Biochemist: Which surface does this minibinder cover on its target, the LasR-specific antiactivator QslA domain-containing protein from Pseudomonadaceae?

The target sequence is: MSKGVITCLPPNDGHPGMEIAWAADCGEAFNQGVRLAQTWLDNARTGWLWAIMIAERDLLPCAIERRAFEVGFLSRLHQRICAHRCCGH

The starting binder, 90 residues long, is: SRRLVVKLVFEIDDSLSEADKDLADQVSGAAVFLALGGDPKAAKKALKKARKAAKKGEATLIPAPSVSDSGTTIDVKITKNHLYVYIYIN

Here is the predicted structure of the unmutated complex.
Amino acid sequence: MSKGVITCLPPNDGHPGMEIAWAADCGEAFNQGVRLAQTWLDNARTGWLWAIMIAERDLLPCAIERRAFEVGFLSRLHQRICAHRCCGH
Amino acid sequence: SRRLVVKLVFEIDDSLSEADKDLADQVSGAAVFLALGGDPKAAKKALKKARKAAKKGEATLIPAPSVSDSGTTIDVKITKNHLYVYIYIN
Repeated sequence: MSKGVITCLPPNDGHPGMEIAWAADCGEAFNQGVRLAQTWLDNARTGWLWAIMIAERDLLPCAIERRAFEVGFLSRLHQRICAHRCCGH
Repeated sequence: SRRLVVKLVFEIDDSLSEADKDLADQVSGAAVFLALGGDPKAAKKALKKARKAAKKGEATLIPAPSVSDSGTTIDVKITKNHLYVYIYIN
């Protein structure tokens, strides 16, 4: 029986973080998405955010990896925008 | 049979810095692009229309296409002060 993986977005920007369950092993792809978003935030937010995300996503071979990448990317940006205000309502 | 994995609610109001407002705008574009299966023309058109509706106090739902089984799908809802991103997996 195949088990999924749990990816963890660590607490950041005052947001408590979250855990997401996946049906396949996509944890590294998720972490790559988180790191890309963080890198963009750290580097003066230069360039077109979604274009950069797509270019890196498309290097991943599997659909589930590409989706985990997207989720990691969006979830990290969510922390930044909604610091202390987003409580999952 | 898809299951909701995560709901992201972006609160976008005047309390955000100008840099974070710009970020929220770009995130909205990225989310709509993903919801529409990676079609940049469709995403630009849908986002422009959703933003016009939001100024009038209307909410716009941008559902993921139900065409193929690609593992995850993303639905987006845009209002004046919120971006909702619903992420589903199979």

Structural biologist: It covers a largely helical face, where nonpolar side chains mix with arginines, and an adjoining strand. All structures and outcomes here are computed predictions, not measurements.

Biochemist: Each round alters the best design so far, beginning with E to N at binder position 11. What happens?

Structural biologist: E11 only grazes target I81, C82 and R85. The change is favored by the calculation and carried forward. N11 rests on target A83 and makes a backbone hydrogen bond with I81, while binder V9 pairs with the backbone of A83. Better backbone pairing probably explains the gain.

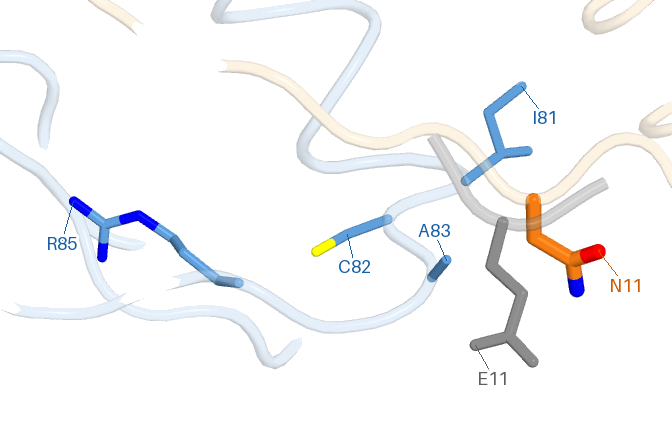
E to N at position 11, with the old side chain gray, the new orange, and target I81, C82, A83 and R85 blue. Each close-up shows one of several predicted models, with close polar atoms joined by dashes; the text counts only contacts that most of the models share.

Biochemist: What about K to F at position 7, L to M at 8 and I to E at 74?

Structural biologist: K7 has no steady partner, L8 lies against target L74, S75 and H78, and I74 against target R67. The calculation disfavors the combination. M8 keeps those contacts, but E74 makes only glancing ones, and the new backbone pairing disappears. No single change can be blamed.

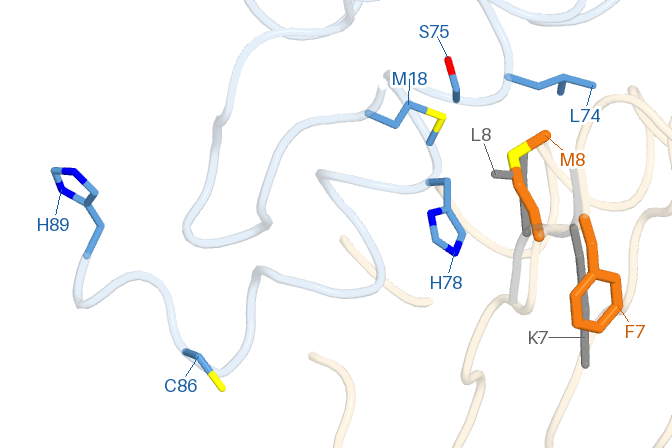
L to M at position 8 and K to F at 7, with target L74, S75 and H78.

Biochemist: And L to Y at position 8?

Structural biologist: Replacing the leucine against target L74, S75 and H78 this way is disfavored. Tyrosine keeps that packing and adds hydrogen bonds to target V71 and S75, so its own contacts do not explain the result.

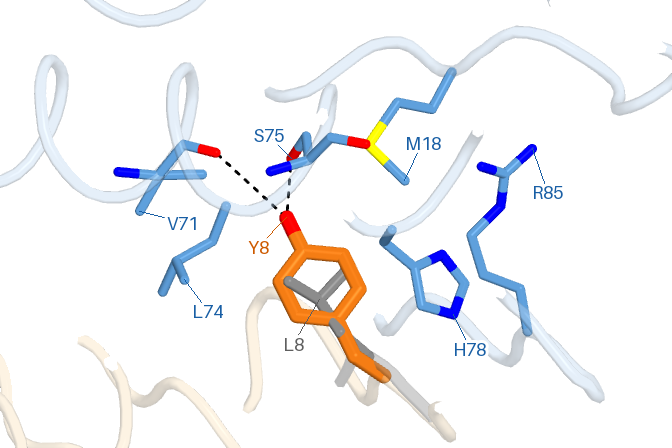
L to Y at position 8, with target V71, L74, S75 and H78.

Biochemist: How does A to Y at position 24 fare?

Structural biologist: A24 just brushes target I81. The calculation disfavors tyrosine. The ring adds little contact, and binder V9 and N11 lose their backbone pairing with the target, perhaps displaced by its bulk.

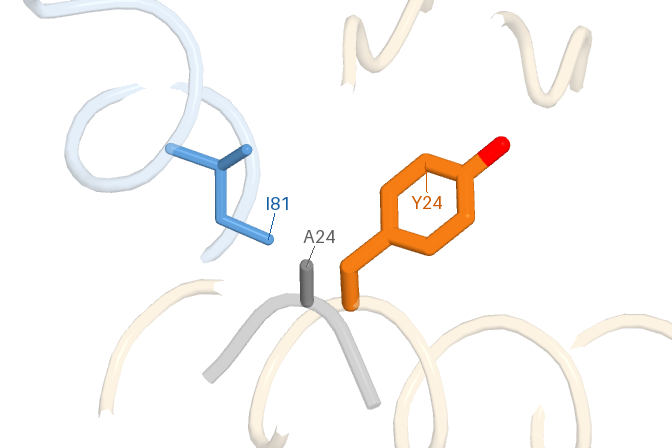
A to Y at position 24, with target I81.

Biochemist: Next, D to S at position 22, F to M at 33 and S to L at 70?

Structural biologist: D22 has no lasting contact, F33 meets target I54, and S70 meets target A63. The result is about even, so these are not kept. M33 reaches target W50 as well, but L70 loses contact and the backbone pairing goes. Gains and losses may cancel.

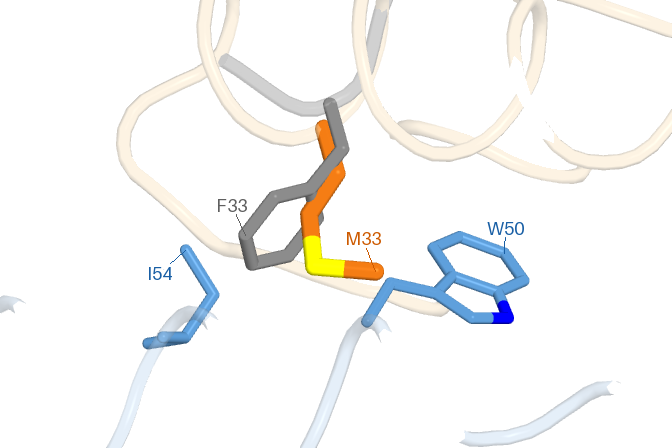
F to M at position 33, with target W50 and I54.

Biochemist: What does L to S at position 8 do?

Structural biologist: L8 sits against target L74, S75 and H78. Serine is strongly disfavored by the calculation. No reliable arrangement of the complex emerges, plausibly because a small polar group cannot replace leucine's packing.

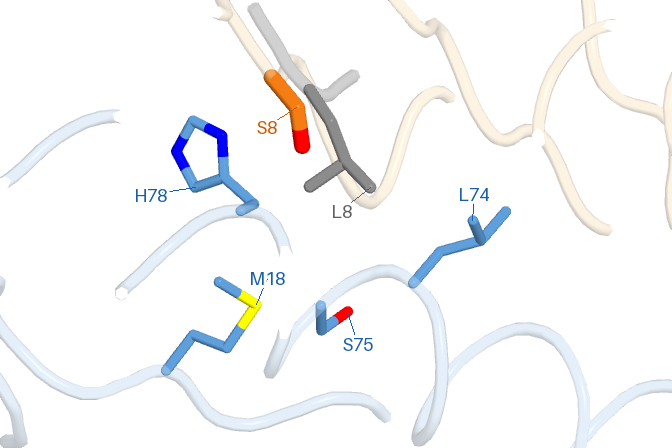
L to S at position 8, with target M18, L74, S75 and H78.

Biochemist: And L to V at position 8?

Structural biologist: The same leucine contacts are at stake, and the calculation strongly disfavors valine. Again the binder cannot be placed with confidence. Being nonpolar seems insufficient: valine is shorter and branches closer to the backbone.

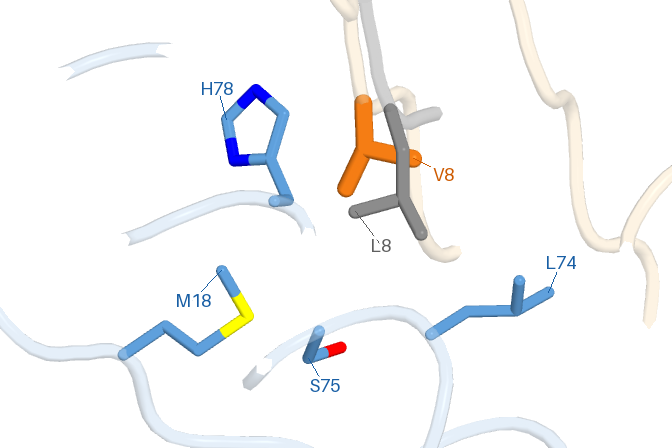
L to V at position 8, with target M18, L74, S75 and H78.

Biochemist: In the binder's first helix, what about Q to V at position 26?

Structural biologist: Q26 leans on target W40. This change is disfavored. Valine merely skims target W40, T46 and G47, suggesting that it lacks the reach to pack there.

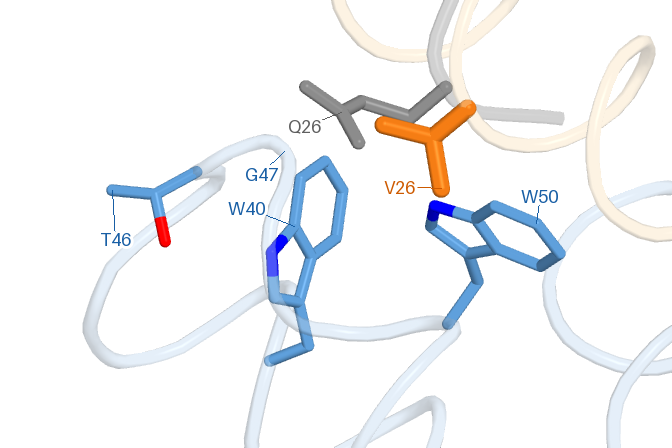
Q to V at position 26, with target W40, T46 and G47.

Biochemist: In its fourth strand, I to E at position 89?

Structural biologist: I89 lightly touches target W22, I64 and R67. The calculation strongly favors glutamate, which joins the best design so far. E89 lies against target W22 and A23 and hydrogen-bonds to the A23 backbone, while binder R3 bonds to the backbone of target A21. A longer, polar side chain seems to suit this edge.

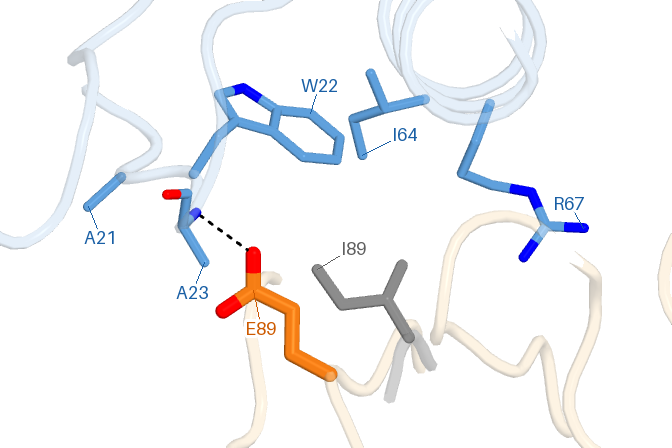
I to E at position 89, with target A21, W22 and A23.

Biochemist: Then S to A at position 68, S to D at 70 and E to Q at 89?

Structural biologist: S68 grazes target R67, S70 rests on target A63 and I64, and E89 holds target W22 and A23. The calculation has no clear preference, so nothing is kept. D70 adds target R67, while Q89 retains only packing on target A23. Glutamate's charge and hydrogen bond may be dispensable, or the other changes may compensate.

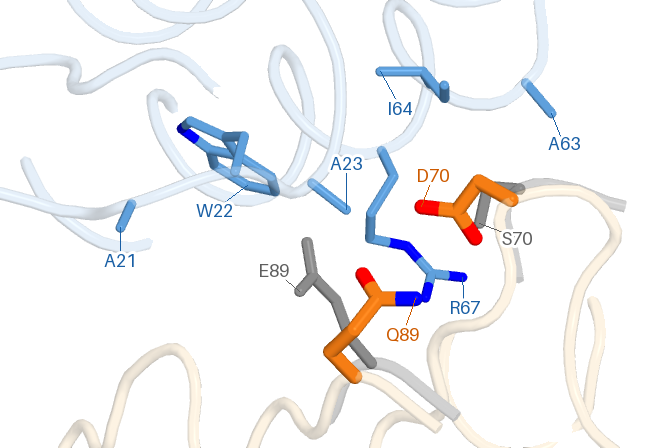
S to D at position 70 and E to Q at 89, with target W22, A23, A63, I64 and R67.

Biochemist: What about I to E at position 74 alone?

Structural biologist: I74, in the third strand, presses on target R67. Glutamate is strongly disfavored. It forms no salt bridge with that arginine and only brushes target L74, and binder V6 loses target I20. A charge may be poorly accommodated here, near target E70.

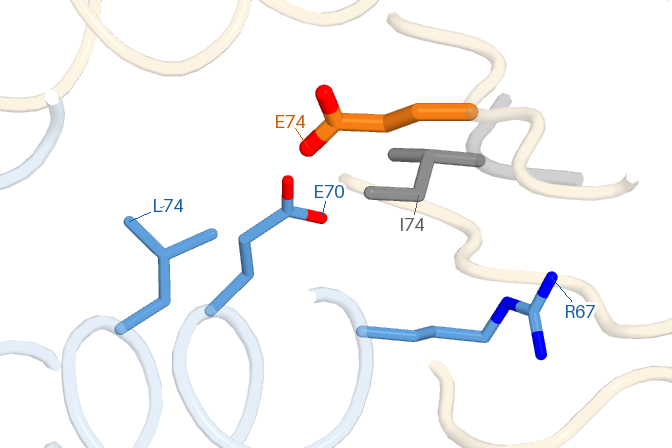
I to E at position 74, with target R67, E70 and L74.

Biochemist: And I to L at position 74?

Structural biologist: Against isoleucine, with its contact to target R67, leucine comes out level and is not adopted. It only skims target R67 and L74, so nonpolar character probably matters more than that particular contact.

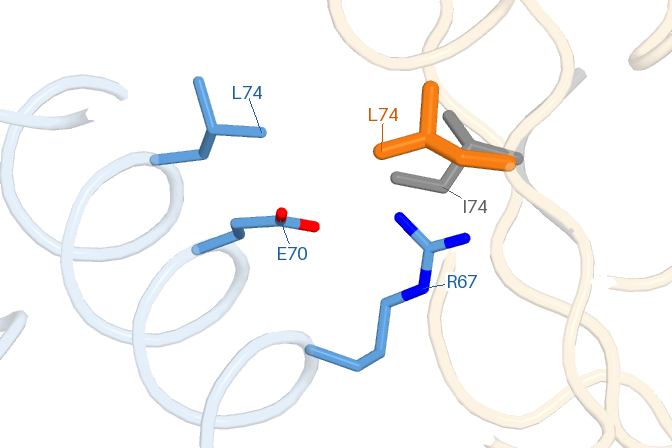
I to L at position 74, with target R67, E70 and L74.

Biochemist: How about E to V at position 89?

Structural biologist: E89 touches target W22 and bonds to the A23 backbone. The calculation disfavors valine. It keeps W22 but loses A23, and binder S70 loses its packing too. That fits a preference for length and polarity here.

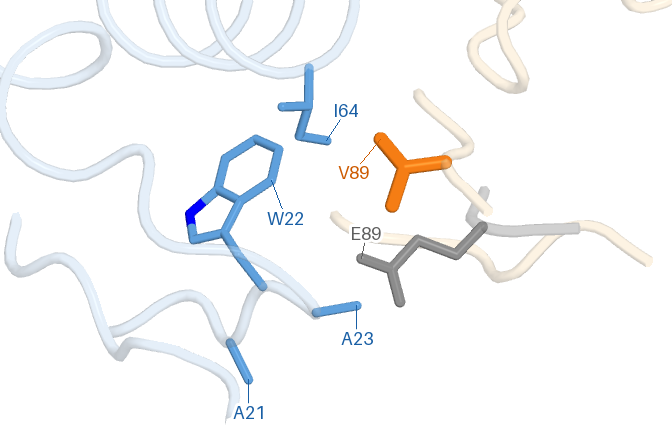
E to V at position 89, with target W22 and A23.

Biochemist: What comes of L to G at position 8?

Structural biologist: L8 still nestles against target L74, S75 and H78. Glycine is heavily disfavored. Only a faint touch on H78 remains, and binder E89 loses its packing, suggesting that leucine helps seat the wider interface.

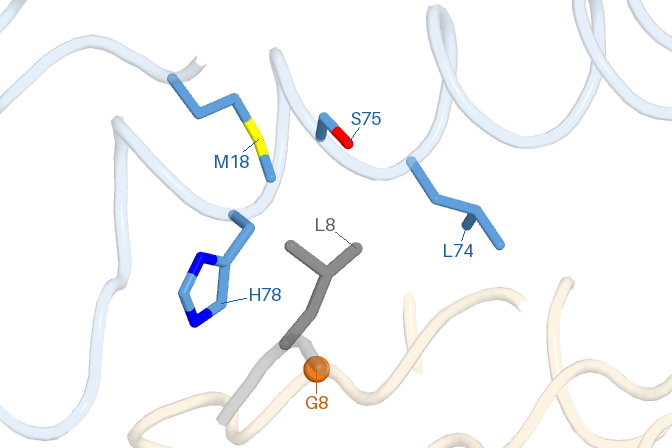
L to G at position 8, with target M18, L74, S75 and H78.

Biochemist: Now A to I at position 30, D to E at 69 and I to V at 87?

Structural biologist: A30 contacts target W50, D69 grazes target A63, and I87 meets target V71. This set is favored by the calculation and carried forward. I30 adds target L49, E69 rests on A63 and forms a salt bridge with target R66, and V87 keeps V71. Extra nonpolar packing and charge pairing could both help, but this round cannot apportion the credit.

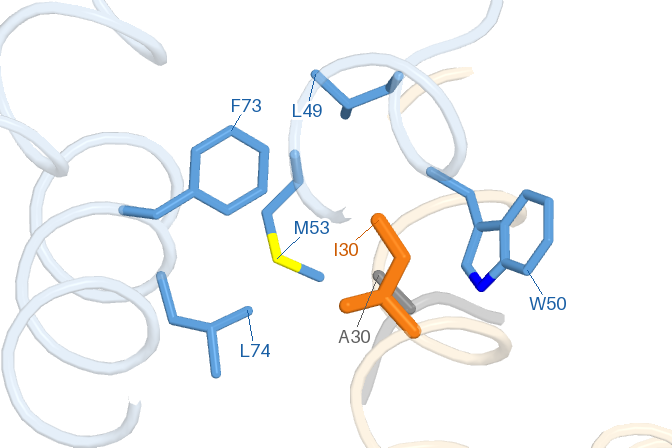
A to I at position 30, with target L49, W50 and M53.

Biochemist: What about S to D at position 70 by itself?

Structural biologist: S70, in a loop, lies on target A63 and I64. Aspartate is neither favored nor disfavored, so serine stays. D70 gains packing on target R67 as binder T72 loses it, possibly an even trade.

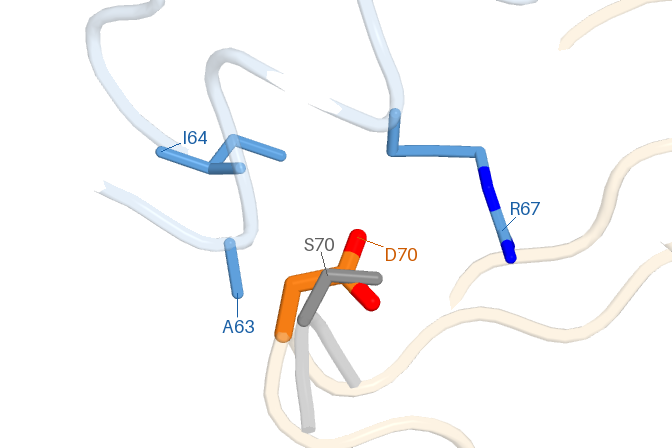
S to D at position 70, with target A63, I64 and R67.

Biochemist: And F to Y at position 33?

Structural biologist: F33 covers target W50 and I54. The calculation rates the two about equally, and phenylalanine remains. Tyrosine keeps that packing and hydrogen-bonds to target R57, but binder L34 loses target M53, which may offset the bond.

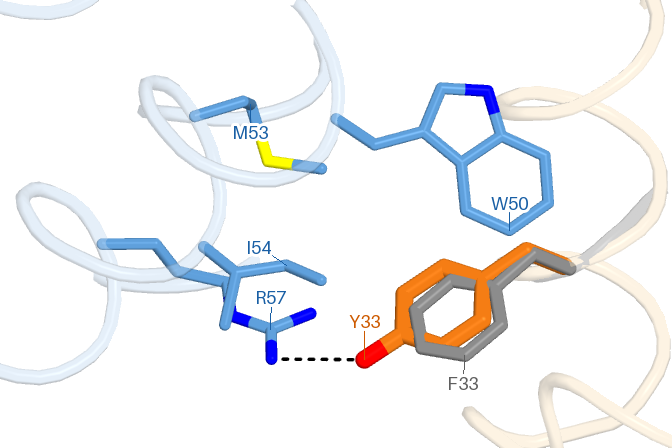
F to Y at position 33, with target W50, M53, I54 and R57.

Biochemist: What does K to Q at position 7 do?

Structural biologist: K7 makes no consistent target contact. The outcome is essentially unchanged, so lysine stays. Glutamine finds no partner either, which probably explains the indifference.

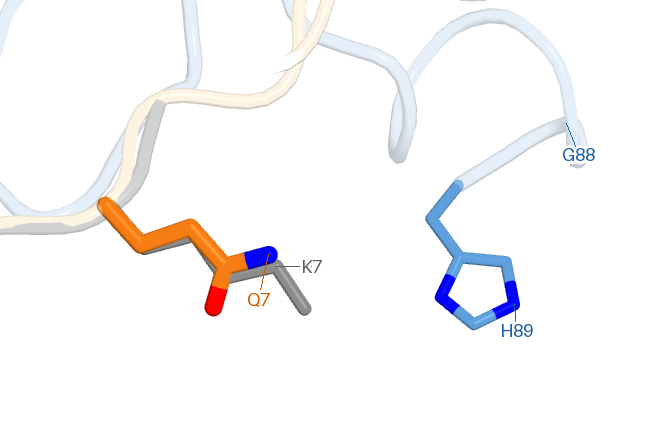
K to Q at position 7, with target G88 and H89.

Biochemist: Which design comes out best overall?

Structural biologist: It is this one: SRRLVVKLVFNIDDSLSEADKDLADQVSGIAVFLALGGDPKAAKKALKKARKAAKKGEATLIPAPSVSESGTTIDVKITKNHLYVYVYEN

It carries E to N at position 11, A to I at 30, D to E at 69, I to V at 87 and I to E at 89. The calculation strongly favors it over the start, and its interface is predicted with confidence.

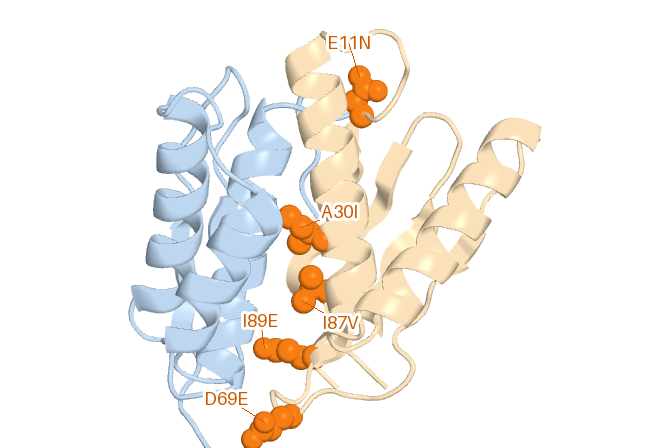
The final complex, with the target pale blue, the binder pale orange, and side chains that differ from the start as orange spheres.

Biochemist: So what does this target want from a binder?

Structural biologist: The predictions favor a nonpolar center with polar edges. In the binder's first strand, L8 fits target L74, S75 and H78, F10 packs alongside, and V9 and N11 pair with the target backbone. Along the helix, binder L23, Q26, V27, I30, F33 and L34 cover the patch around target W40, W50 and L77. Position 74 suits isoleucine or leucine, and position 89 a long polar side chain reaching target A23. Binder I30, E69 and V87 are supported only as a group, while the changes tried at 7, 33 and 70 bring no clear gain.

The predictions argue against small residues or tyrosine at position 8, tyrosine at 24, valine at 26, glutamate at 74, and valine or isoleucine at 89. An added hydrogen bond does not by itself make a design more favored.